A binder for this site on the copper amine oxidase-like N-terminal domain-containing protein from Clostridia had to satisfy three kinds of chemistry at once: a strand edge offering backbone hydrogen bonds, a nonpolar surface of prolines, leucines and aromatic rings, and several positively charged arginines. All structures and changes in binding described here were predictions, not measurements.

Target sequence: MGNKPKTLDAPPYLSDSGRTMLPFRFLGEALGAQVDWENSTRSVIYRLGGRTVTMRIGSPTATVDGRKVQLDSPPQLVNNRTMVPLRAISELLGARVEWDNNTRTASIYP

Starting minibinder, 71 residues: QNPMTYNMDEVYERFQRKLKDNPEARKYFRRFRRLYRKLERSGKLDEKEVDEALVLIFRLLYIESKLEKEQ

Folding the sequences together gives this model.
């Protein structure tokens, strides 16, 4: 049982609110998070650095260690793949998404 | 963990080399080129443009990965 290398199993897209949506396992692995799926609630669970972020498909409400936060782009099921918002999830897990105009570089720091 | 980084000059040259003749990639690369040329002229992208650039980068990487698997 191996996770594939950091590859995209479904096409990324831009949500209606303009956010980058990625396959949930790809994003979790890229950030070094433990990734789980709870089928009974259709929920994604990320654990990183002592934080637990939980979100449910179609719900704008995520939790961070039990505290509710709002997502402007809820997780969605697209072609049987769960897609999650890059910036929101990264920030909730304590990672950073940075852009540097001088180096022309986008960076995602876990 | 090492950061994931996407330098716009490097990814543009990569996609031009690998995907310029790929019909599935054509509309995404055209849009990415538009953002890249704006970045060259103005020296900056705003947050919305960065999000658009990132989705285009990931979409083009997805297409690229499918070509490699079909070999």
């Amino acid at each position: 049982m191996g996770n594939k290398p950091k590859t995209l199993d479904a096409p990324p897209y831009l949500s209606d609110s303009g956010r980058t949506m990625l396959p949930f396992r790809f994003l979790g692995e890229a950030l070094g998070a433990q990734v789980d799926w709870e089928n009974s609630t259709r929920s994604v669970i990320y654990r990183l650095g002592g934080r637990t972020v939980t979100m449910r498909i179609g719900s704008p409400t995520a939790t961070v260690d039990g505290r509710k936060v709002q997502l402007d782009s809820p997780p969605q099921l697209v072609n049987n793949r769960t897609m999650v918002p890059l910036r929101a999830i990264s920030e909730l897990l304590g990672a950073r998404v940075e852009w540097d105009n001088n180096t022309r570089t986008a960076s995602i720091y876990p | 963990q090492n950061p994931m980084t996407y330098n716009m000059d490097e990814v543009y040259e990569r996609f031009q080399r690998k995907l310029k003749d790929n019909p599935e990639a054509r509309k995404y690369f055209r849009r990415f080129r538009r953002l890249y040329r704006k970045l060259e002229r103005s020296g900056k992208l705003d947050e919305k443009e960065v999000d658009e650039a990132l989705v285009l980068i990931f979409r083009l990487l997805y297409i690229e990965s499918k070509l490699e698997k079909e070999q």

The binder's short strand paired with the target's edge at A106 and I108. Its first two helices and the loop after them gathered around target W99 and R104, while its third helix ran from target R19 and R87 across the nonpolar surface. Each trial mutated the best design so far, called the parent sequence. Residues below belong to the binder unless assigned to the target.

The first trial made M4Q and T5M in the strand, and predicted affinity was maintained. Glutamine gave up methionine's packing against target A30 and I108 but kept the backbone hydrogen bond to the latter, while position 5 shifted from target S107 to T105. Strand pairing uses main-chain atoms, which may explain the tolerance.

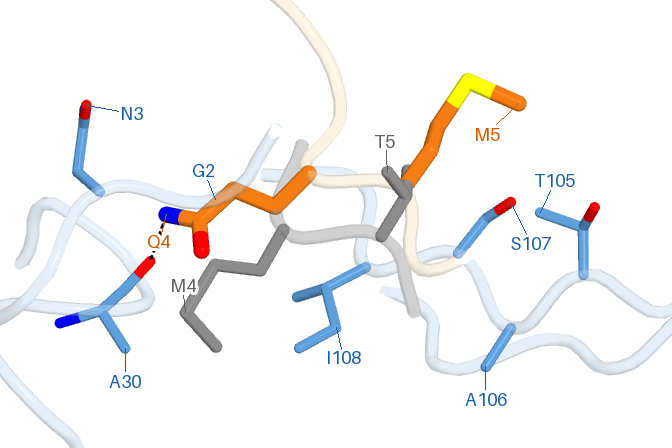
M4Q and T5M near target A30, T105, S107 and I108, with old side chains gray, new ones orange and target residues blue. The close-ups each come from a single predicted structure, whose polar contacts are dashed; some don't hold up in repeat predictions, and the text doesn't count them.

D9F with E47V was modelled as probably indistinguishable from the parent sequence. D9, in the first helix, lost its salt bridge to target R104, and E47, in the third, lost its bridge to target R87. Neither pairing seemed essential, although a new hydrogen bond from D51 to target T20 may have compensated.

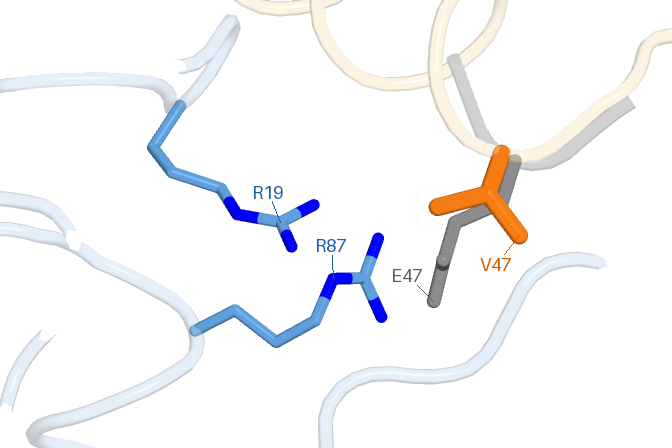
E47V beside target R19 and R87.

With D9F and K69L in place, binding was expected to stay level. The bridge to target R104 again disappeared, and position 69, in the third helix, made no lasting contact as either residue. Surface salt bridges often contribute little, because water already solvates both charges well.

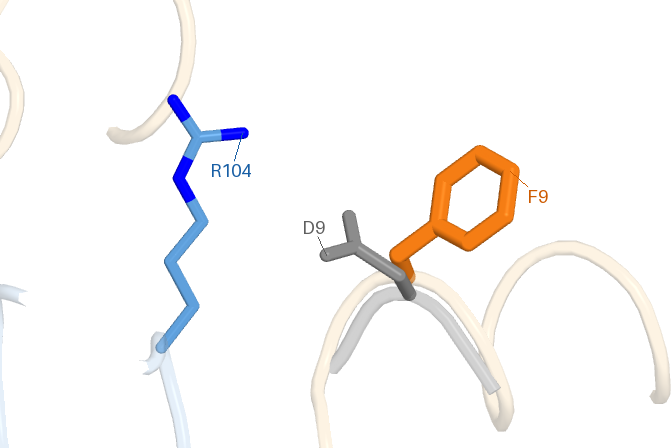
D9F beside target R104.

The prediction for N7Y with L39Y placed it below the parent sequence. In the strand, N7 had hydrogen-bonded to target T105 and the backbone of target T103, whereas tyrosine merely rested against the former. In the second helix, Y39 kept leucine's contacts with target W99 and R104 and gained a hydrogen bond to target N101, but L45 lost its own bond there. Either mutation could have been responsible.

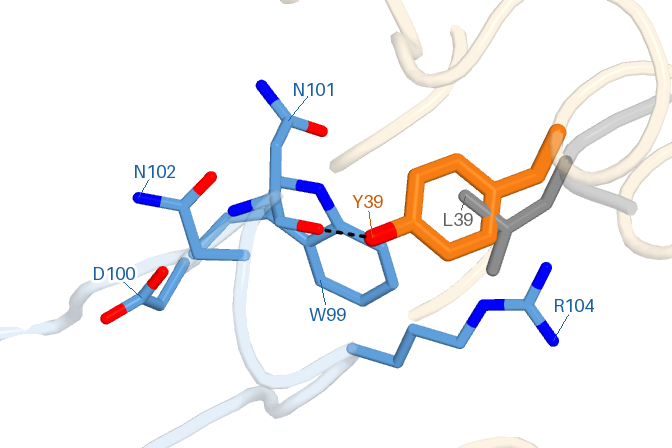
L39Y among target W99, N101 and R104.

Swapping in N7V alone gave a far weaker predicted binder. No reliable bound arrangement emerged, so there were no new contacts to inspect. Valine has no side-chain donor or acceptor for target T103 and T105. Together with the tyrosine result, this suggested that asparagine's compact amide helped anchor the strand.

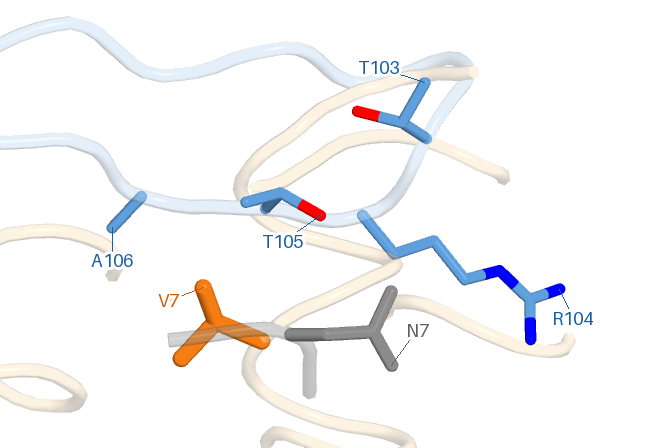
N7V laid onto the earlier design's pose, near target T103, R104 and T105.

The next trial made T5F, and computed affinity held steady. The ring retained threonine's contact with target S107 and also reached target T105, but covering more of these small polar residues brought no evident benefit.

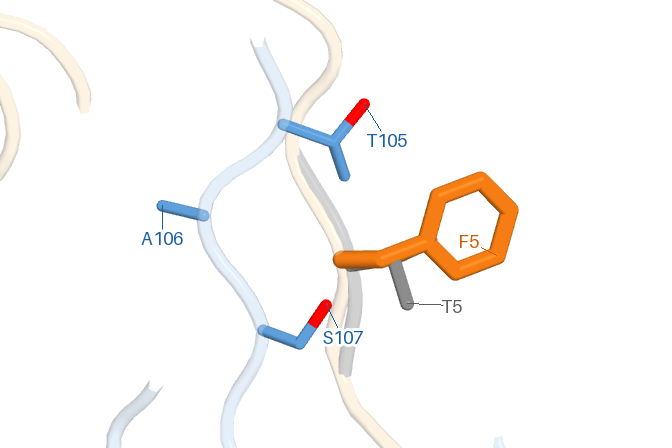
T5F alongside target T105, A106 and S107.

D51Q with F58Y, both in the third helix, was modelled as probably looser than the parent sequence. D51 had formed salt bridges with target R19 and R87 and a backbone hydrogen bond to target T20; neutral glutamine only grazed the last two. Y58 stayed on target L22 and F26, exchanging target P12 for L86. Losing a charge between two arginines was a plausible cause, though this trial did not isolate it.

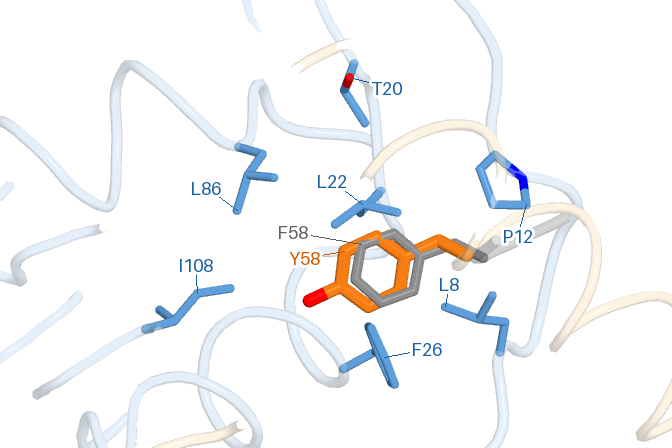
F58Y among target P12, L22, F26 and L86.

Once L39N and L54S were introduced, binding was expected to fall sharply, and the binder could not be placed with confidence. L39 had lain against target W99 and R104, and L54, in the third helix, against target A106. Small polar replacements may have undermined the interface or the binder's own helix packing, but their separate effects remained unknown.

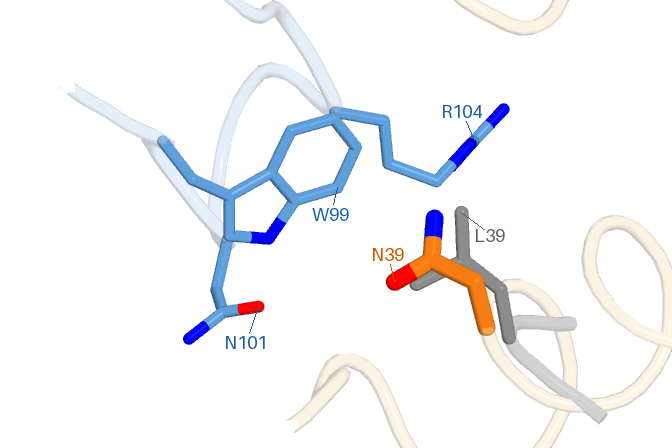
L39N near target W99, N101 and R104.

The calculation put L45F with L67A level with the parent sequence. In the loop, phenylalanine reproduced leucine's packing on target W99 and its backbone hydrogen bond to target N101, suggesting room for a larger nonpolar group. Position 67, late in the third helix, had no persistent target contact before or after.

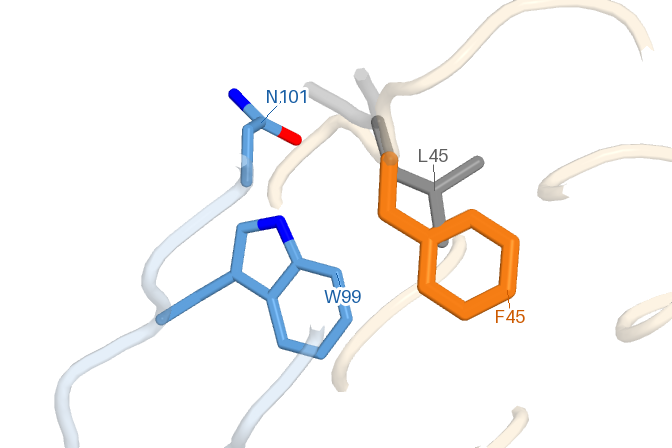
L45F beside target W99 and N101.

Substituting L45W and F58Y left predicted binding much as it was. Tryptophan preserved the same loop contacts, and tyrosine kept phenylalanine's packing on target P12, L22 and F26, although L54 slipped off target A106. That tyrosine was tolerated here pointed toward D51Q as the likelier source of the earlier loss.

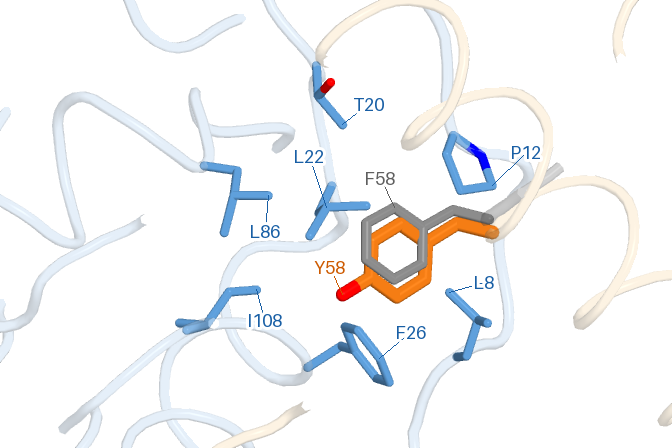
F58Y against target P12, L22 and F26.

F58L was tried alone, and predicted affinity was preserved. Leucine reached the same target residues, P12, L22 and F26, so this nonpolar patch apparently did not require an aromatic partner.

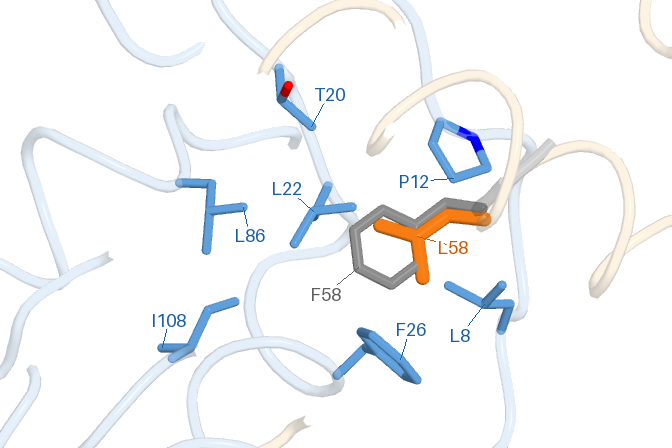
F58L among target P12, L22 and F26.

M4L with S65A probably bound like the parent sequence, according to the prediction. Leucine kept both the packing and the backbone bond at target I108, losing only target A30. Position 65, in the third helix, had no regular partner on the target either way. Strand pairing had again survived a different side chain.

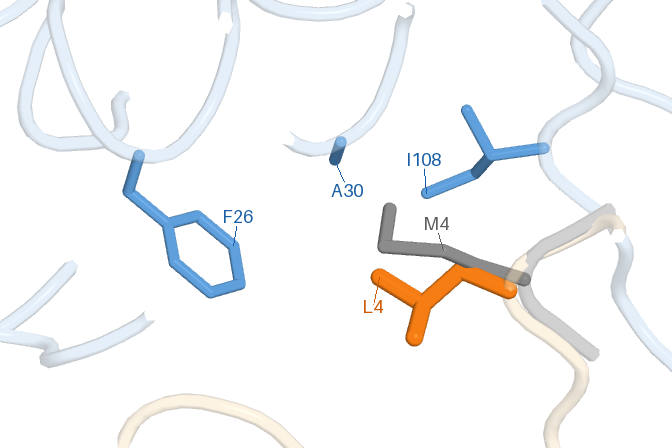
M4L near target F26, A30 and I108.

With E47Q and F58M together, binding was expected to decrease. Q47 lost the salt bridge to target R87, and D51 lost its bridge to target R19. Methionine remained on target F26 but left target P12 and L22 for A30 and L86. Since removing the charge at 47 had been tolerated before, methionine was the stronger suspect.

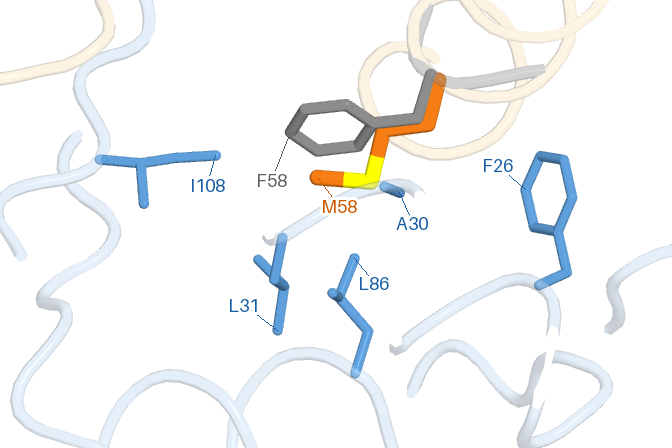
F58M near target F26, A30 and L86, with the old binder laid onto the new pose.

The prediction for T5I with Y6Q placed it above the parent sequence. Where threonine had packed against target S107, isoleucine only brushed that residue and target M1, T105 and A106. Glutamine kept tyrosine's backbone bond to target A106, while E47 and L54 each lost some packing. These contacts did not explain the gain, and neither mutation could be credited alone. Both were carried forward in the new parent sequence.

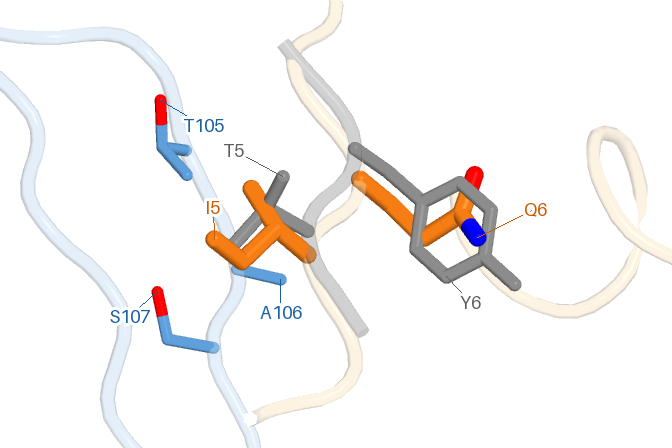
T5I and Y6Q alongside target T105, A106 and S107.

Putting F58I into that sequence produced a much weaker predicted binder, with no dependable pose to replace the packing on target P12, L22 and F26. Isoleucine's isomer leucine had been tolerated in the previous parent sequence, so shape probably mattered. Isoleucine branches right beside the backbone, which restricts its fit and suits a helix less well.

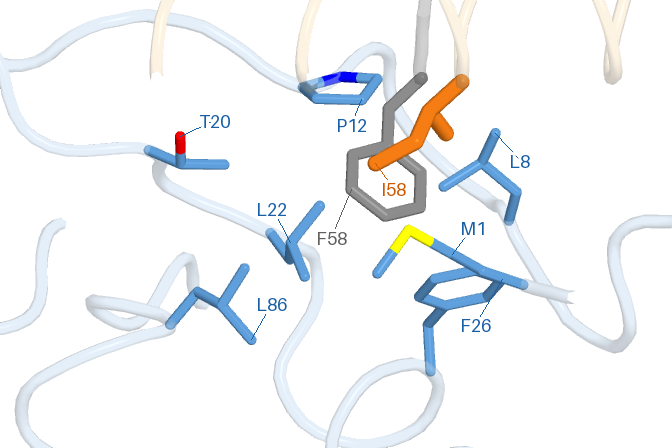
F58I among target L8, P12, L22 and F26.

D9Q was then combined with F58I, and computed affinity dropped steeply. Again no trustworthy complex emerged. Glutamine could not form the salt bridge to target R104, but that bridge had seemed dispensable, and F58I alone had been enough for a large loss.

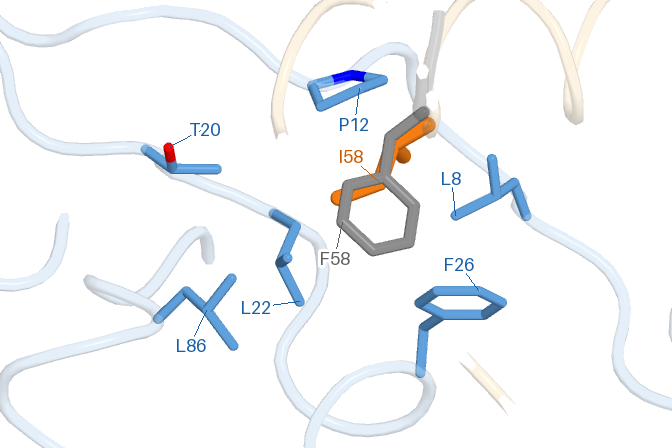
F58I near target P12, L22, F26 and L86.

F58M by itself was modelled as probably looser than the parent sequence. Methionine touched target P12 and L22 but lost target F26; R59 also stopped packing on target P12, while E47 regained packing on target R87. A flexible, unbranched chain may have filled this patch less firmly than a ring or leucine's forked tip.

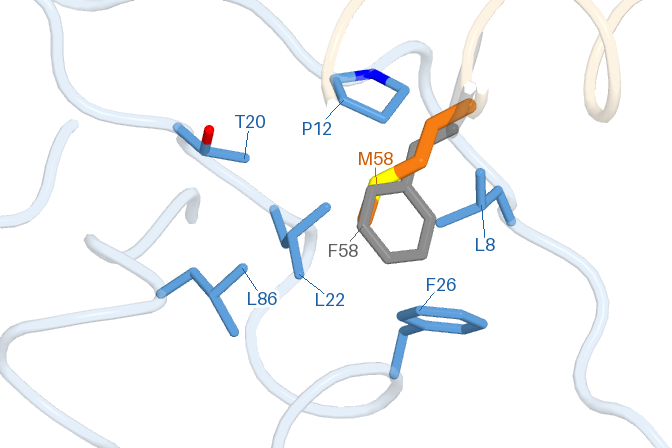
F58M among target P12, L22 and F26.

Once V55F was made in the third helix, binding was expected to increase greatly. Valine had contacted target Y13, L14 and T20. Phenylalanine kept these, reached target P12 and added a hydrogen bond from its backbone to target T20. Nearby, D51 gained packing on target R19 and a bond to the backbone of target T20, which L54 now also touched. The ring seemed to fill space that valine had left and to seat the neighbouring helix turn better. V55F joined the parent sequence.

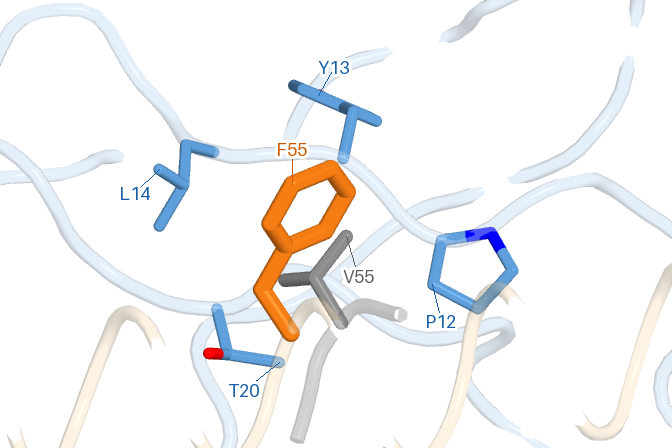
V55F against target P12, Y13, L14 and T20.

N2P with Q6F was computed to be level with this parent sequence. Position 2, in the opening loop, only skimmed the target as either residue, and F6 kept the backbone bond to target A106. Q1 gained contacts with target E29, L31 and G32, while M4, L39 and D51 each lost some packing. Restoring a ring at position 6 carried no evident cost in this pair, which was not retained.

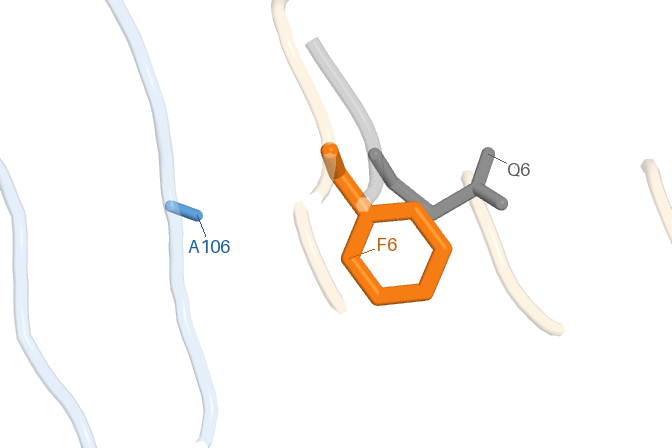
Q6F beside target A106.

The best design overall carried T5I, Y6Q and V55F, and was predicted to bind far better than the starting minibinder, with a confidently modelled interface.

Final sequence: QNPMIQNMDEVYERFQRKLKDNPEARKYFRRFRRLYRKLERSGKLDEKEVDEALFLIFRLLYIESKLEKEQ

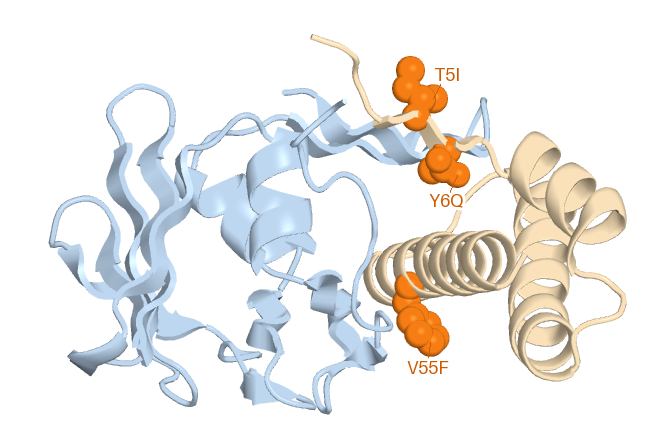
The final complex, with the target pale blue, the binder pale orange and the side chains from T5I, Y6Q and V55F as orange spheres.

The predictions favored a binder whose third helix covered the nonpolar surface with well-shaped side chains. Phenylalanine at 55, against target P12, Y13, L14 and T20, gave the clearest gain. Position 58, facing target P12, L22 and F26, accepted phenylalanine, leucine and apparently tyrosine. Two polar anchors also seemed worth keeping: asparagine at 7, bonded to target T103 and T105, and, on less direct evidence, aspartate at 51 between target R19 and R87.

Along the strand, the predictions favored intact backbone pairing at 4 and 6, with I5 and Q6 helpful as a pair. Position 45 accepted several large nonpolar residues against target W99, and the charges at 9 and 47 appeared optional. The changes to avoid were isoleucine or methionine at 58, loss of the amide at 7, small polar residues at 39 and 54 together, and probably loss of the negative charge at 51.